Substitutions in a minibinder directed at a DUF3791 domain-containing protein

The target was a DUF3791 domain-containing protein from Cloacibacillus porcorum, possibly a single domain of the full protein. The site was a largely helical surface on which nonpolar patches lay among charged side chains. All structures and binding outcomes described here were computed, and none was measured.

Target sequence: MKIGYNFYEINTHYEEAGGVDRLEKKAEFVSSCIEAYKVRHAMKGADAANMFEKEGVLDYLIDGYDVLHTQSLEYVIDEIELYLKKRGAVR

Starting binder sequence: SLREYLREAKRRYGPDATQATAVRELVREGRLSEEDVRAYKAAVSYIARALALGILPEDDEEARRILEEAERLERRIDEALAEALRERARRQ

The two are predicted to dock like this:
Amino acid sequence: MKIGYNFYEINTHYEEAGGVDRLEKKAEFVSSCIEAYKVRHAMKGADAANMFEKEGVLDYLIDGYDVLHTQSLEYVIDEIELYLKKRGAVR
Amino acid sequence: SLREYLREAKRRYGPDATQATAVRELVREGRLSEEDVRAYKAAVSYIARALALGILPEDDEEARRILEEAERLERRIDEALAEALRERARRQ
């Protein structure tokens, strides 16, 4: 897992850019994960988003954004599945 | 320098030192409100769910308002992180 380089650069970038672009990119990333998970598991409507909220996947993705957004969506969905398995939310 | 900050973060917070790790430590130290951090994450989650439904912040007043609140909270968090880094620099 890549770590930590963003700690200082995020602060510097936020001050220079005003923060809007970074925040929107986080939200876009999480949205992409919702959609990719929905497609892989053939879920409908808001079911994937609701499950992600209930099981803490949204927090997990936001907390791990610095590392996860640099990976392929396939990798990230695999990590989400492992997270859910460890919580007992899926088999 | 950035490398120095990353090394210190890894030493203090471990090999998974990220912004989220640093934020959790600042909350534990009382330098950030847990409520503000939760509100920030809730706002990002709301926007992400809206985007998944095809609702764009530029086209929706509620999403725009929530995005603006998230920006304020993100600035608050970034200021706390910057102050913590400045304190470490003064001690060394």

The 92-residue binder initially laid its third helix across target Leu23, Lys26, Ala27, Val30, Leu58 and Ile62. Its fourth helix met target Val20, Arg22, Leu23 and Glu24, and its second reached Asp63 and Asp66. Each round altered the best design so far, termed the incumbent, and was judged against it. Substitutions always refer to the binder.

In round 1, the binder bearing Leu67Met was predicted to engage the target more tightly than the starting design. Methionine, in helix 4, rested against target Leu23 and Glu24 as leucine had, while the pose shifted and binder Glu71 gained contact with Leu23. The flexible, unbranched side chain may have let the helix settle more snugly. This variant became the incumbent.

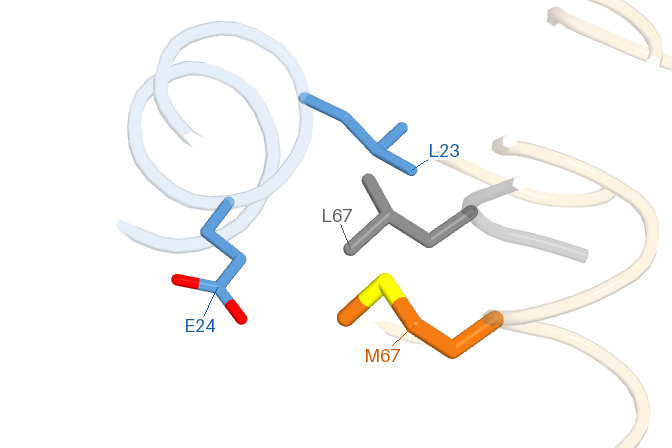
Leu67Met beside target Leu23 and Glu24, with the old side chain in gray, the new one in orange and target residues in blue. Dashes in these pictures mark polar contacts in a single prediction; the text counts only contacts that most of the models share.

Round 2 introduced Leu51Arg, and the complex was predicted to form about as readily as before. This helix 3 position exchanged packing against target Ala27, Glu28 and Ser31 for a salt bridge to Glu24, and binder Leu6 reached target Asp66. The gains plausibly offset the lost packing, and the incumbent stood.

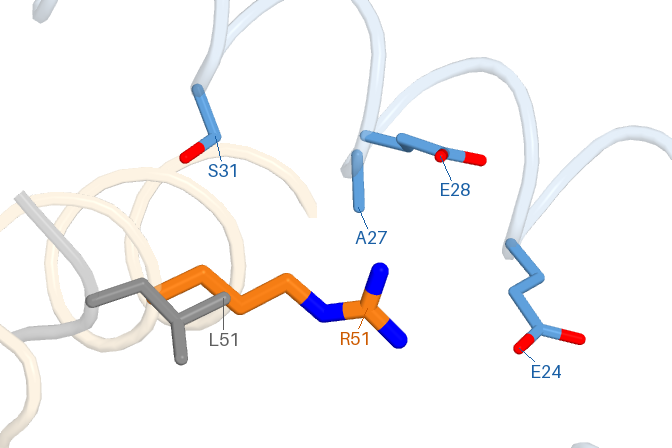
Leu51Arg with target Glu24, Ala27, Glu28 and Ser31.

With Val44Gln, in round 3, the modelled binder held the target far less firmly. Valine in helix 3 had nestled against target Lys26 and Ile62, whereas the variant could not be placed reliably. A longer, polar side chain was probably ill suited to this tight, largely nonpolar space, and it was discarded.

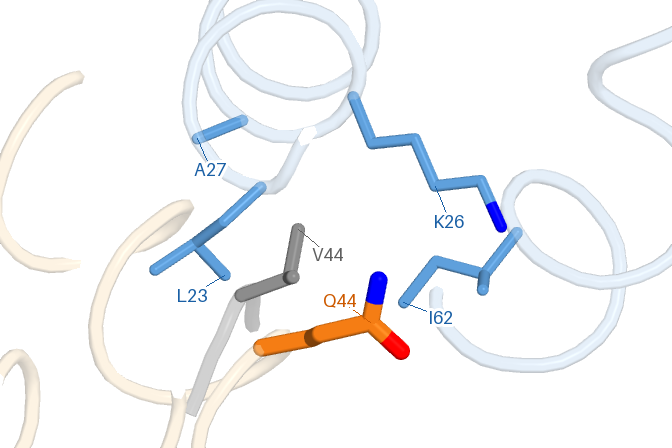
Val44Gln with target Leu23, Lys26, Ala27 and Ile62.

Round 4 combined Arg49Leu, Glu71His and Glu74Phe, which together greatly hindered predicted binding and were dropped. Binder Arg49 had formed a salt bridge with target Glu53, Glu74 had paired with target Arg22, and Glu71 had lain against target Val20 and Leu23. No dependable pose emerged. Losing the charge pairs was a plausible cause, although no single substitution could be blamed.

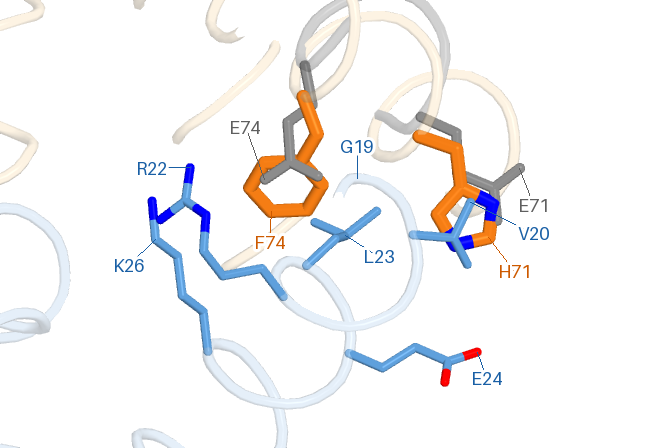
Glu74Phe and Glu71His, with the variant overlaid on the earlier pose, near target Val20, Arg22, Leu23 and Lys26.

The Gln19Phe variant of round 5 was expected to bind about as tightly as the incumbent, which was retained. Glutamine in helix 2 had hydrogen-bonded to target Arg22 and Lys26 and, through its backbone, to Asp66. Phenylalanine only grazed Lys26 and Asp66, suggesting that those bonds contributed little net stability.

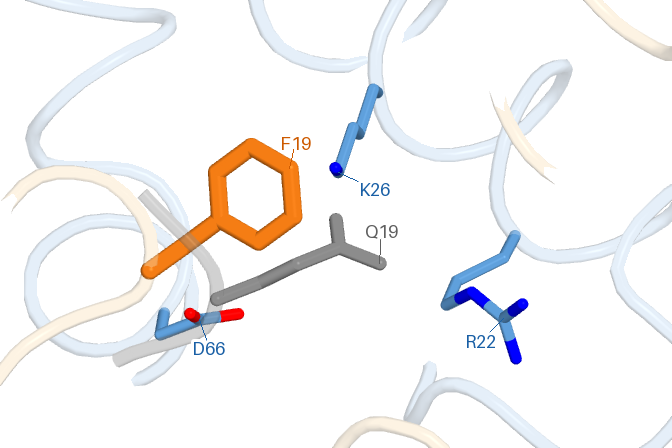
Gln19Phe with target Arg22, Lys26 and Asp66.

In round 6, the binder bearing Gln92Ile engaged the target about as tightly as the incumbent in the prediction. Neither side chain at this C-terminal position made lasting contact with the target, and the substitution was not kept.

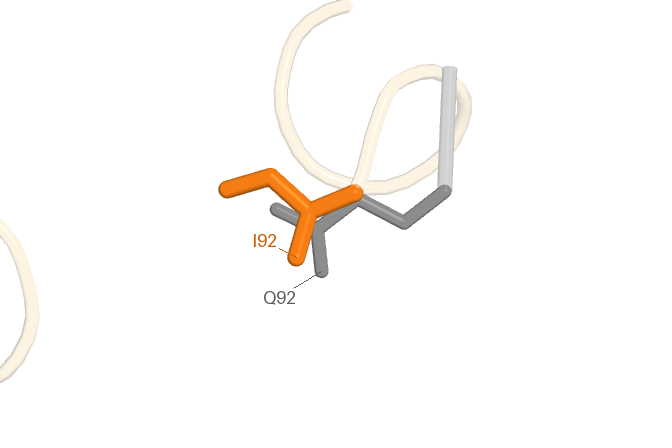
Gln92Ile, with the old binder overlaid on the new pose and no target residue near enough to draw.

After Leu51Asp, in round 7, the complex was computed to form about as readily. Aspartate gave up packing on target Ala27 and Glu28 but kept contact with Ser31 and hydrogen-bonded to it. As the pose shifted, binder Leu2, Thr18 and Val44 gained contacts, while Glu71 lost target Leu23. Position 51 thus appeared to tolerate either charge, and the incumbent remained.

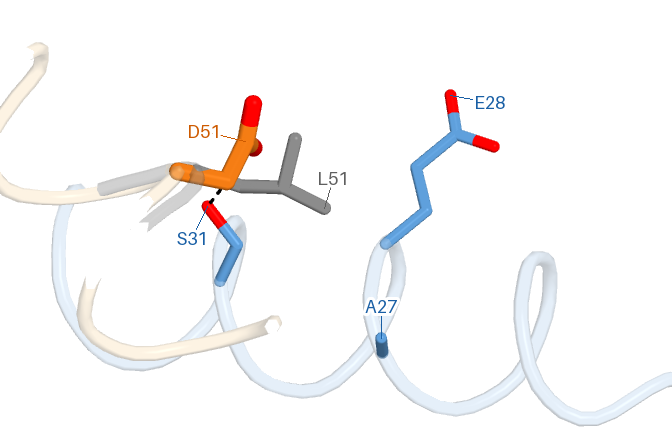
Leu51Asp with target Ala27, Glu28 and Ser31.

With Leu85Val, in round 8, the binder was predicted to hold the target roughly as firmly. Leucine, late in helix 4, had no persistent partner, whereas valine touched target Ile10 in a shifted pose. This peripheral contact apparently added little, and valine was not adopted.

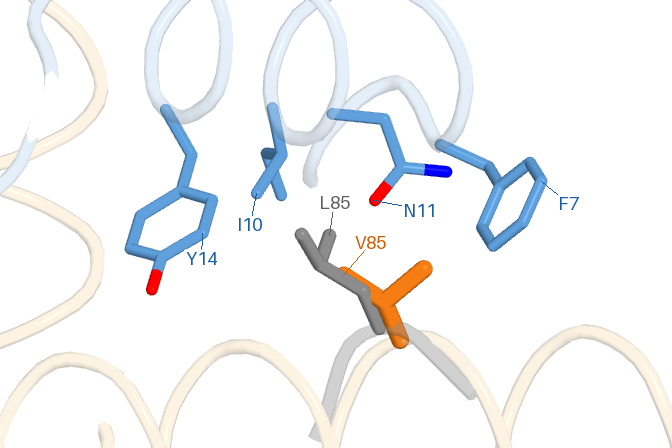
Leu85Val with target Phe7, Ile10, Asn11 and Tyr14.

In round 9, Tyr13Ser, Lys41His and Leu85Trp jointly hindered predicted binding and were set aside. Positions 13 and 85 lacked stable target contacts before and after. In helix 3, histidine preserved packing on target Ile62 but replaced the lysine's salt bridge to Asp63 with hydrogen bonds to Asp59 and Asp63. A mostly neutral histidine may suit this acidic patch less well, although the other substitutions could have disturbed the binder itself.

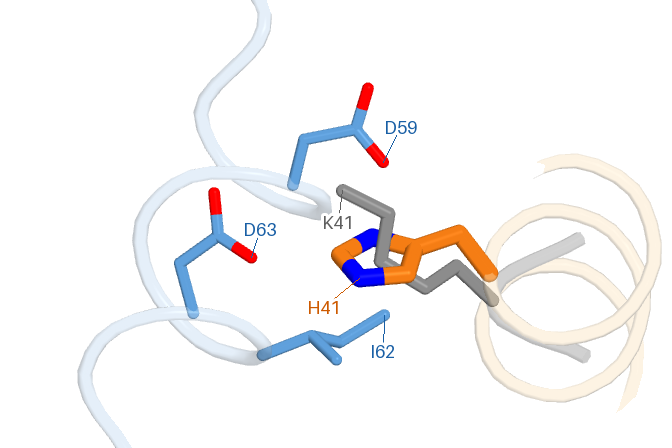
Lys41His with target Asp59, Ile62 and Asp63.

The Arg49Ala variant of round 10 was expected to bind more weakly than the incumbent. Arginine in helix 3 had supplied a hydrogen bond to target Asn50, a salt bridge to Glu53 and packing against Leu58. Alanine merely brushed the target's Ile34 and Ala49. Added packing of binder Ala52 on target Ser31 apparently could not replace the arginine's reach and charge, and Arg49 stayed.

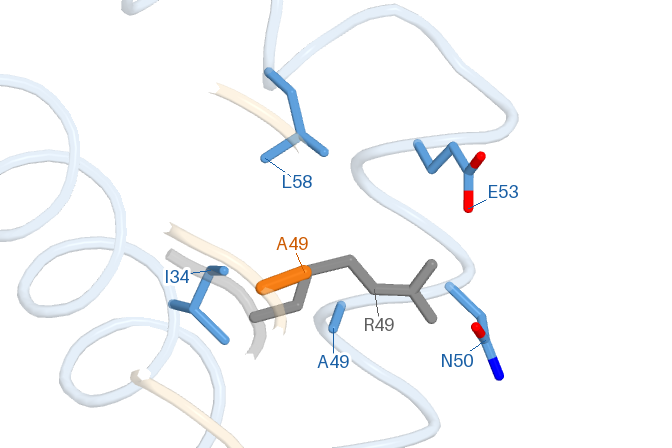
Arg49Ala with target Ile34, Ala49, Asn50, Glu53 and Leu58.

In round 11, the binder bearing Ala48Phe was predicted to engage the target far less tightly and was rejected. The alanine methyl in helix 3 had fitted against target Ala27 and Val30. The variant had no credible docking arrangement, probably because an aromatic ring could not fit where the helices approached so closely.

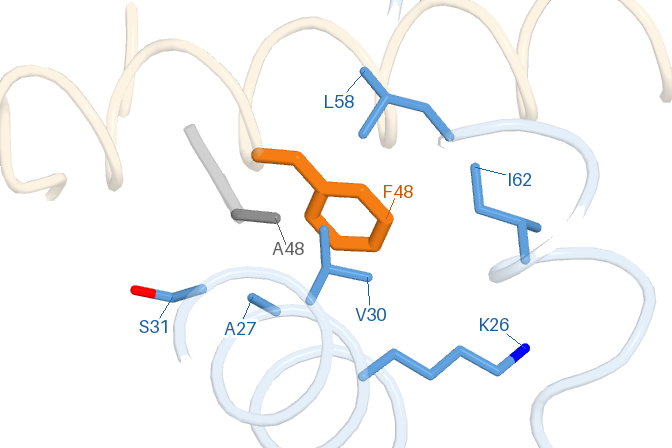
Ala48Phe with target Ala27, Val30, Leu58 and Ile62.

Following Leu51Ile, in round 12, the modelled complex formed about as readily as that of the incumbent, which was kept. Isoleucine maintained packing on target Ala27 and Ser31 and lost Glu28, again suggesting that this position made few demands on shape.

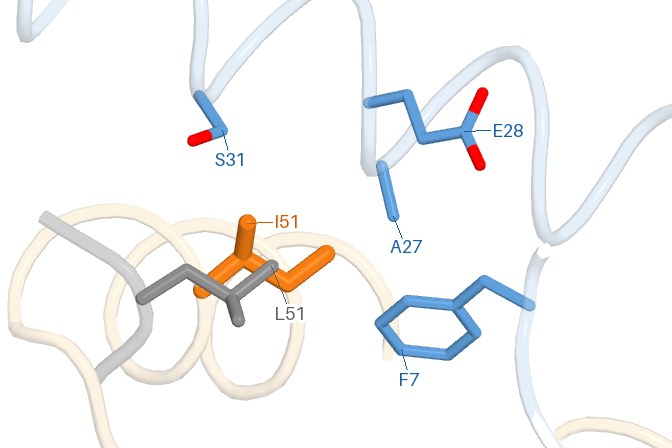
Leu51Ile with target Phe7, Ala27, Glu28 and Ser31.

With Glu71Leu, in round 13, the binder was computed to hold the target more firmly. Glutamate in helix 4 had lain against target Val20 and Leu23 without a charged partner. Leucine kept these contacts and added Gly19, although binder Glu74 lost its contact with Leu23. Covering a nonpolar patch with a hydrocarbon side chain probably avoided the cost of partly burying a charge. The variant, which also carried Met67, became the incumbent.

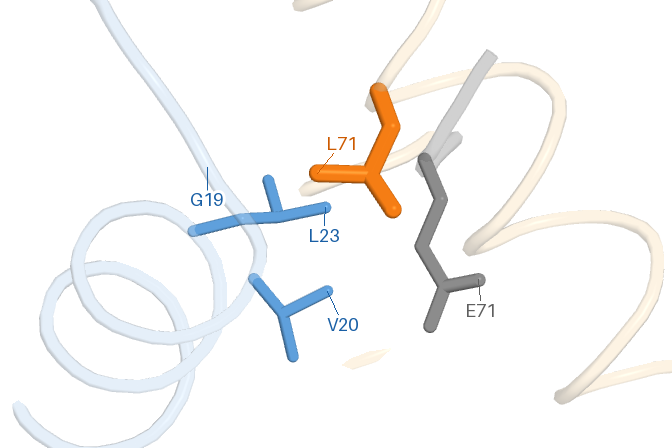
Glu71Leu with target Gly19, Val20 and Leu23.

In round 14, Tyr40Phe, Lys41Arg and Ala52Ile together severely hindered predicted binding and were discarded. All lay in helix 3, where Tyr40 had engaged target Leu23 and Lys26, Lys41 had met Ile62 and Asp63, and Ala52 had packed against Ile34 with a backbone hydrogen bond to Ser31. The pose became too uncertain to interpret. Crowding or the missing tyrosine hydroxyl could have been responsible.

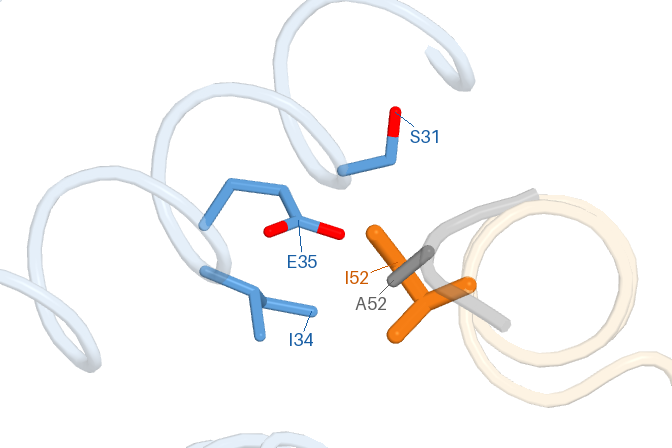
Ala52Ile with target Ser31, Ile34 and Glu35.

The Tyr40Gln variant of round 15 was expected to bind far more weakly and was not retained. Tyrosine had laid its ring on target Leu23 while hydrogen-bonding to Lys26. Glutamine can also form hydrogen bonds, but presumably lacked the reach and flat surface to do both jobs, and no reliable pose was found.

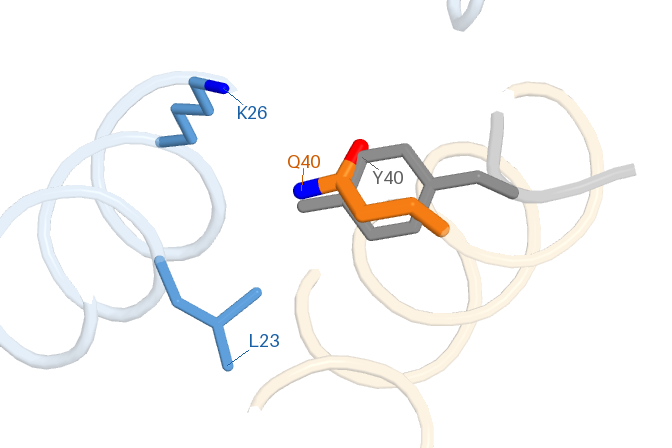
Tyr40Gln with target Leu23 and Lys26.

In round 16, the binder bearing Tyr40Phe alone was predicted to engage the target far less tightly. The ring still packed against target Leu23, but the hydrogen bond to Lys26 was gone, and added packing by binder Val44 and Ala52 did not compensate. The hydroxyl therefore appeared important, and its loss may have sufficed to explain round 14. Tyr40 was preserved.

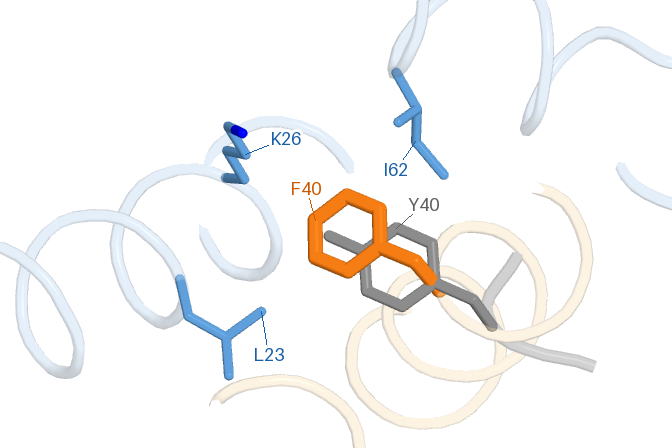
Tyr40Phe with target Leu23, Lys26 and Ile62.

After Arg12Gly, in round 17, the complex was predicted to form about as readily. This helix 1 position had no consistent target contact with either residue, and the incumbent was unchanged.

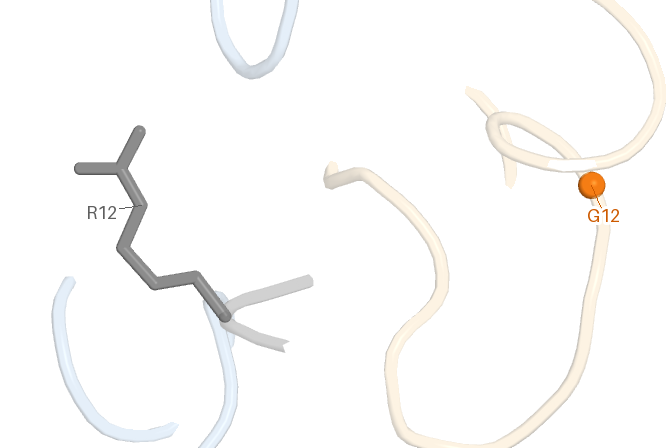
Arg12Gly, with the old binder overlaid on the new pose and no target residue within drawing distance.

With Leu6Arg, Ala17Glu and Glu74Thr, in round 18, the modelled binder held the target less firmly, and the set was dropped. Position 6 lost a glancing contact with target Val67, and loop position 17 stayed clear of the target. Threonine at 74 touched target Gly19 but gave up the salt bridge to Arg22. That loss was a plausible, though unisolated, cause, and new packing by binder Ala52 and Leu53 did not offset the decline.

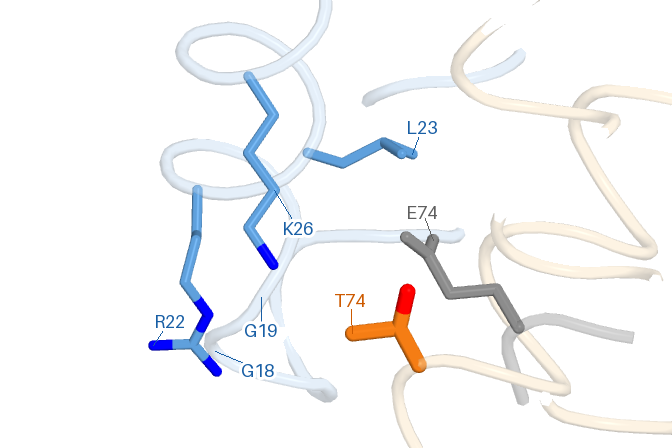
Glu74Thr with target Gly19, Arg22, Leu23 and Lys26.

In round 19, Leu2Ser, Gln19Tyr and Leu51Arg together helped predicted binding and were carried forward. Position 2 had no lasting target contact before or after, and Tyr19 kept the backbone hydrogen bond to target Asp66. Arg51 packed against target Glu28 and Ser31, where leucine had met Ala27 and Glu28, and binder Thr18 gained contact with Asp66. These modest changes did not clearly explain the gain, and Leu51Arg alone had been neutral in an earlier background.

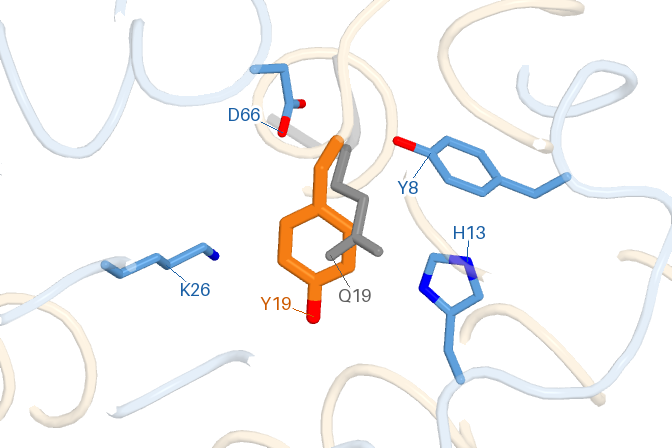
Gln19Tyr, with the old binder overlaid on the new pose, near target Tyr8, His13, Lys26 and Asp66.

The best design overall carried Leu2Ser, Gln19Tyr, Leu51Arg, Leu67Met and Glu71Leu. It was predicted to bind far better than the starting design, through a confidently modelled interface that extended to the target's N-terminal loop, including Tyr5, Phe7 and Tyr8.

Final binder sequence: SSREYLREAKRRYGPDATYATAVRELVREGRLSEEDVRAYKAAVSYIARARALGILPEDDEEARRIMEEALRLERRIDEALAEALRERARRQ

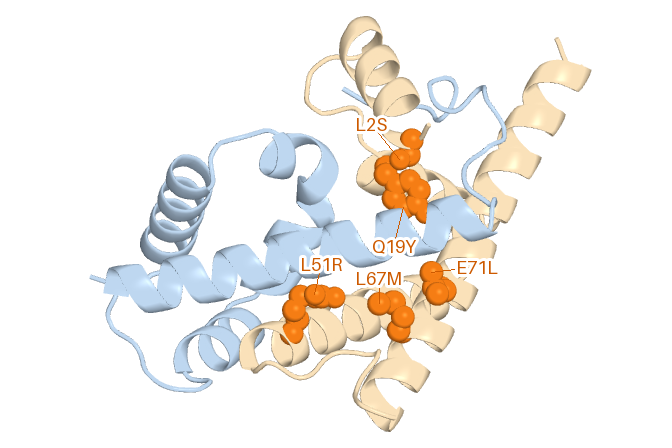
The final complex, with the target in pale blue, the binder in pale orange and side chains differing from the start as orange spheres.

For this target, the predictions favored an interface anchored by binder helix 3: tyrosine at 40 to cover target Leu23 and hydrogen-bond to Lys26, compact nonpolar valine at 44 against Ile62, and alanine at 48 against Ala27 and Val30. In helix 4, they favored methionine at 67 and leucine at 71 around target Leu23. Complementary charges bordered this core, with binder Arg49 facing target Glu53 and, on evidence from combined substitutions only, Lys41 facing Asp63 and Glu74 facing Arg22. Binder positions 12, 19, 51, 85 and 92 tolerated the single substitutions tried. The changes to avoid, by these predictions, were replacing Tyr40, placing a longer polar side chain at 44, adding bulk at 48 and removing the bordering salt bridges.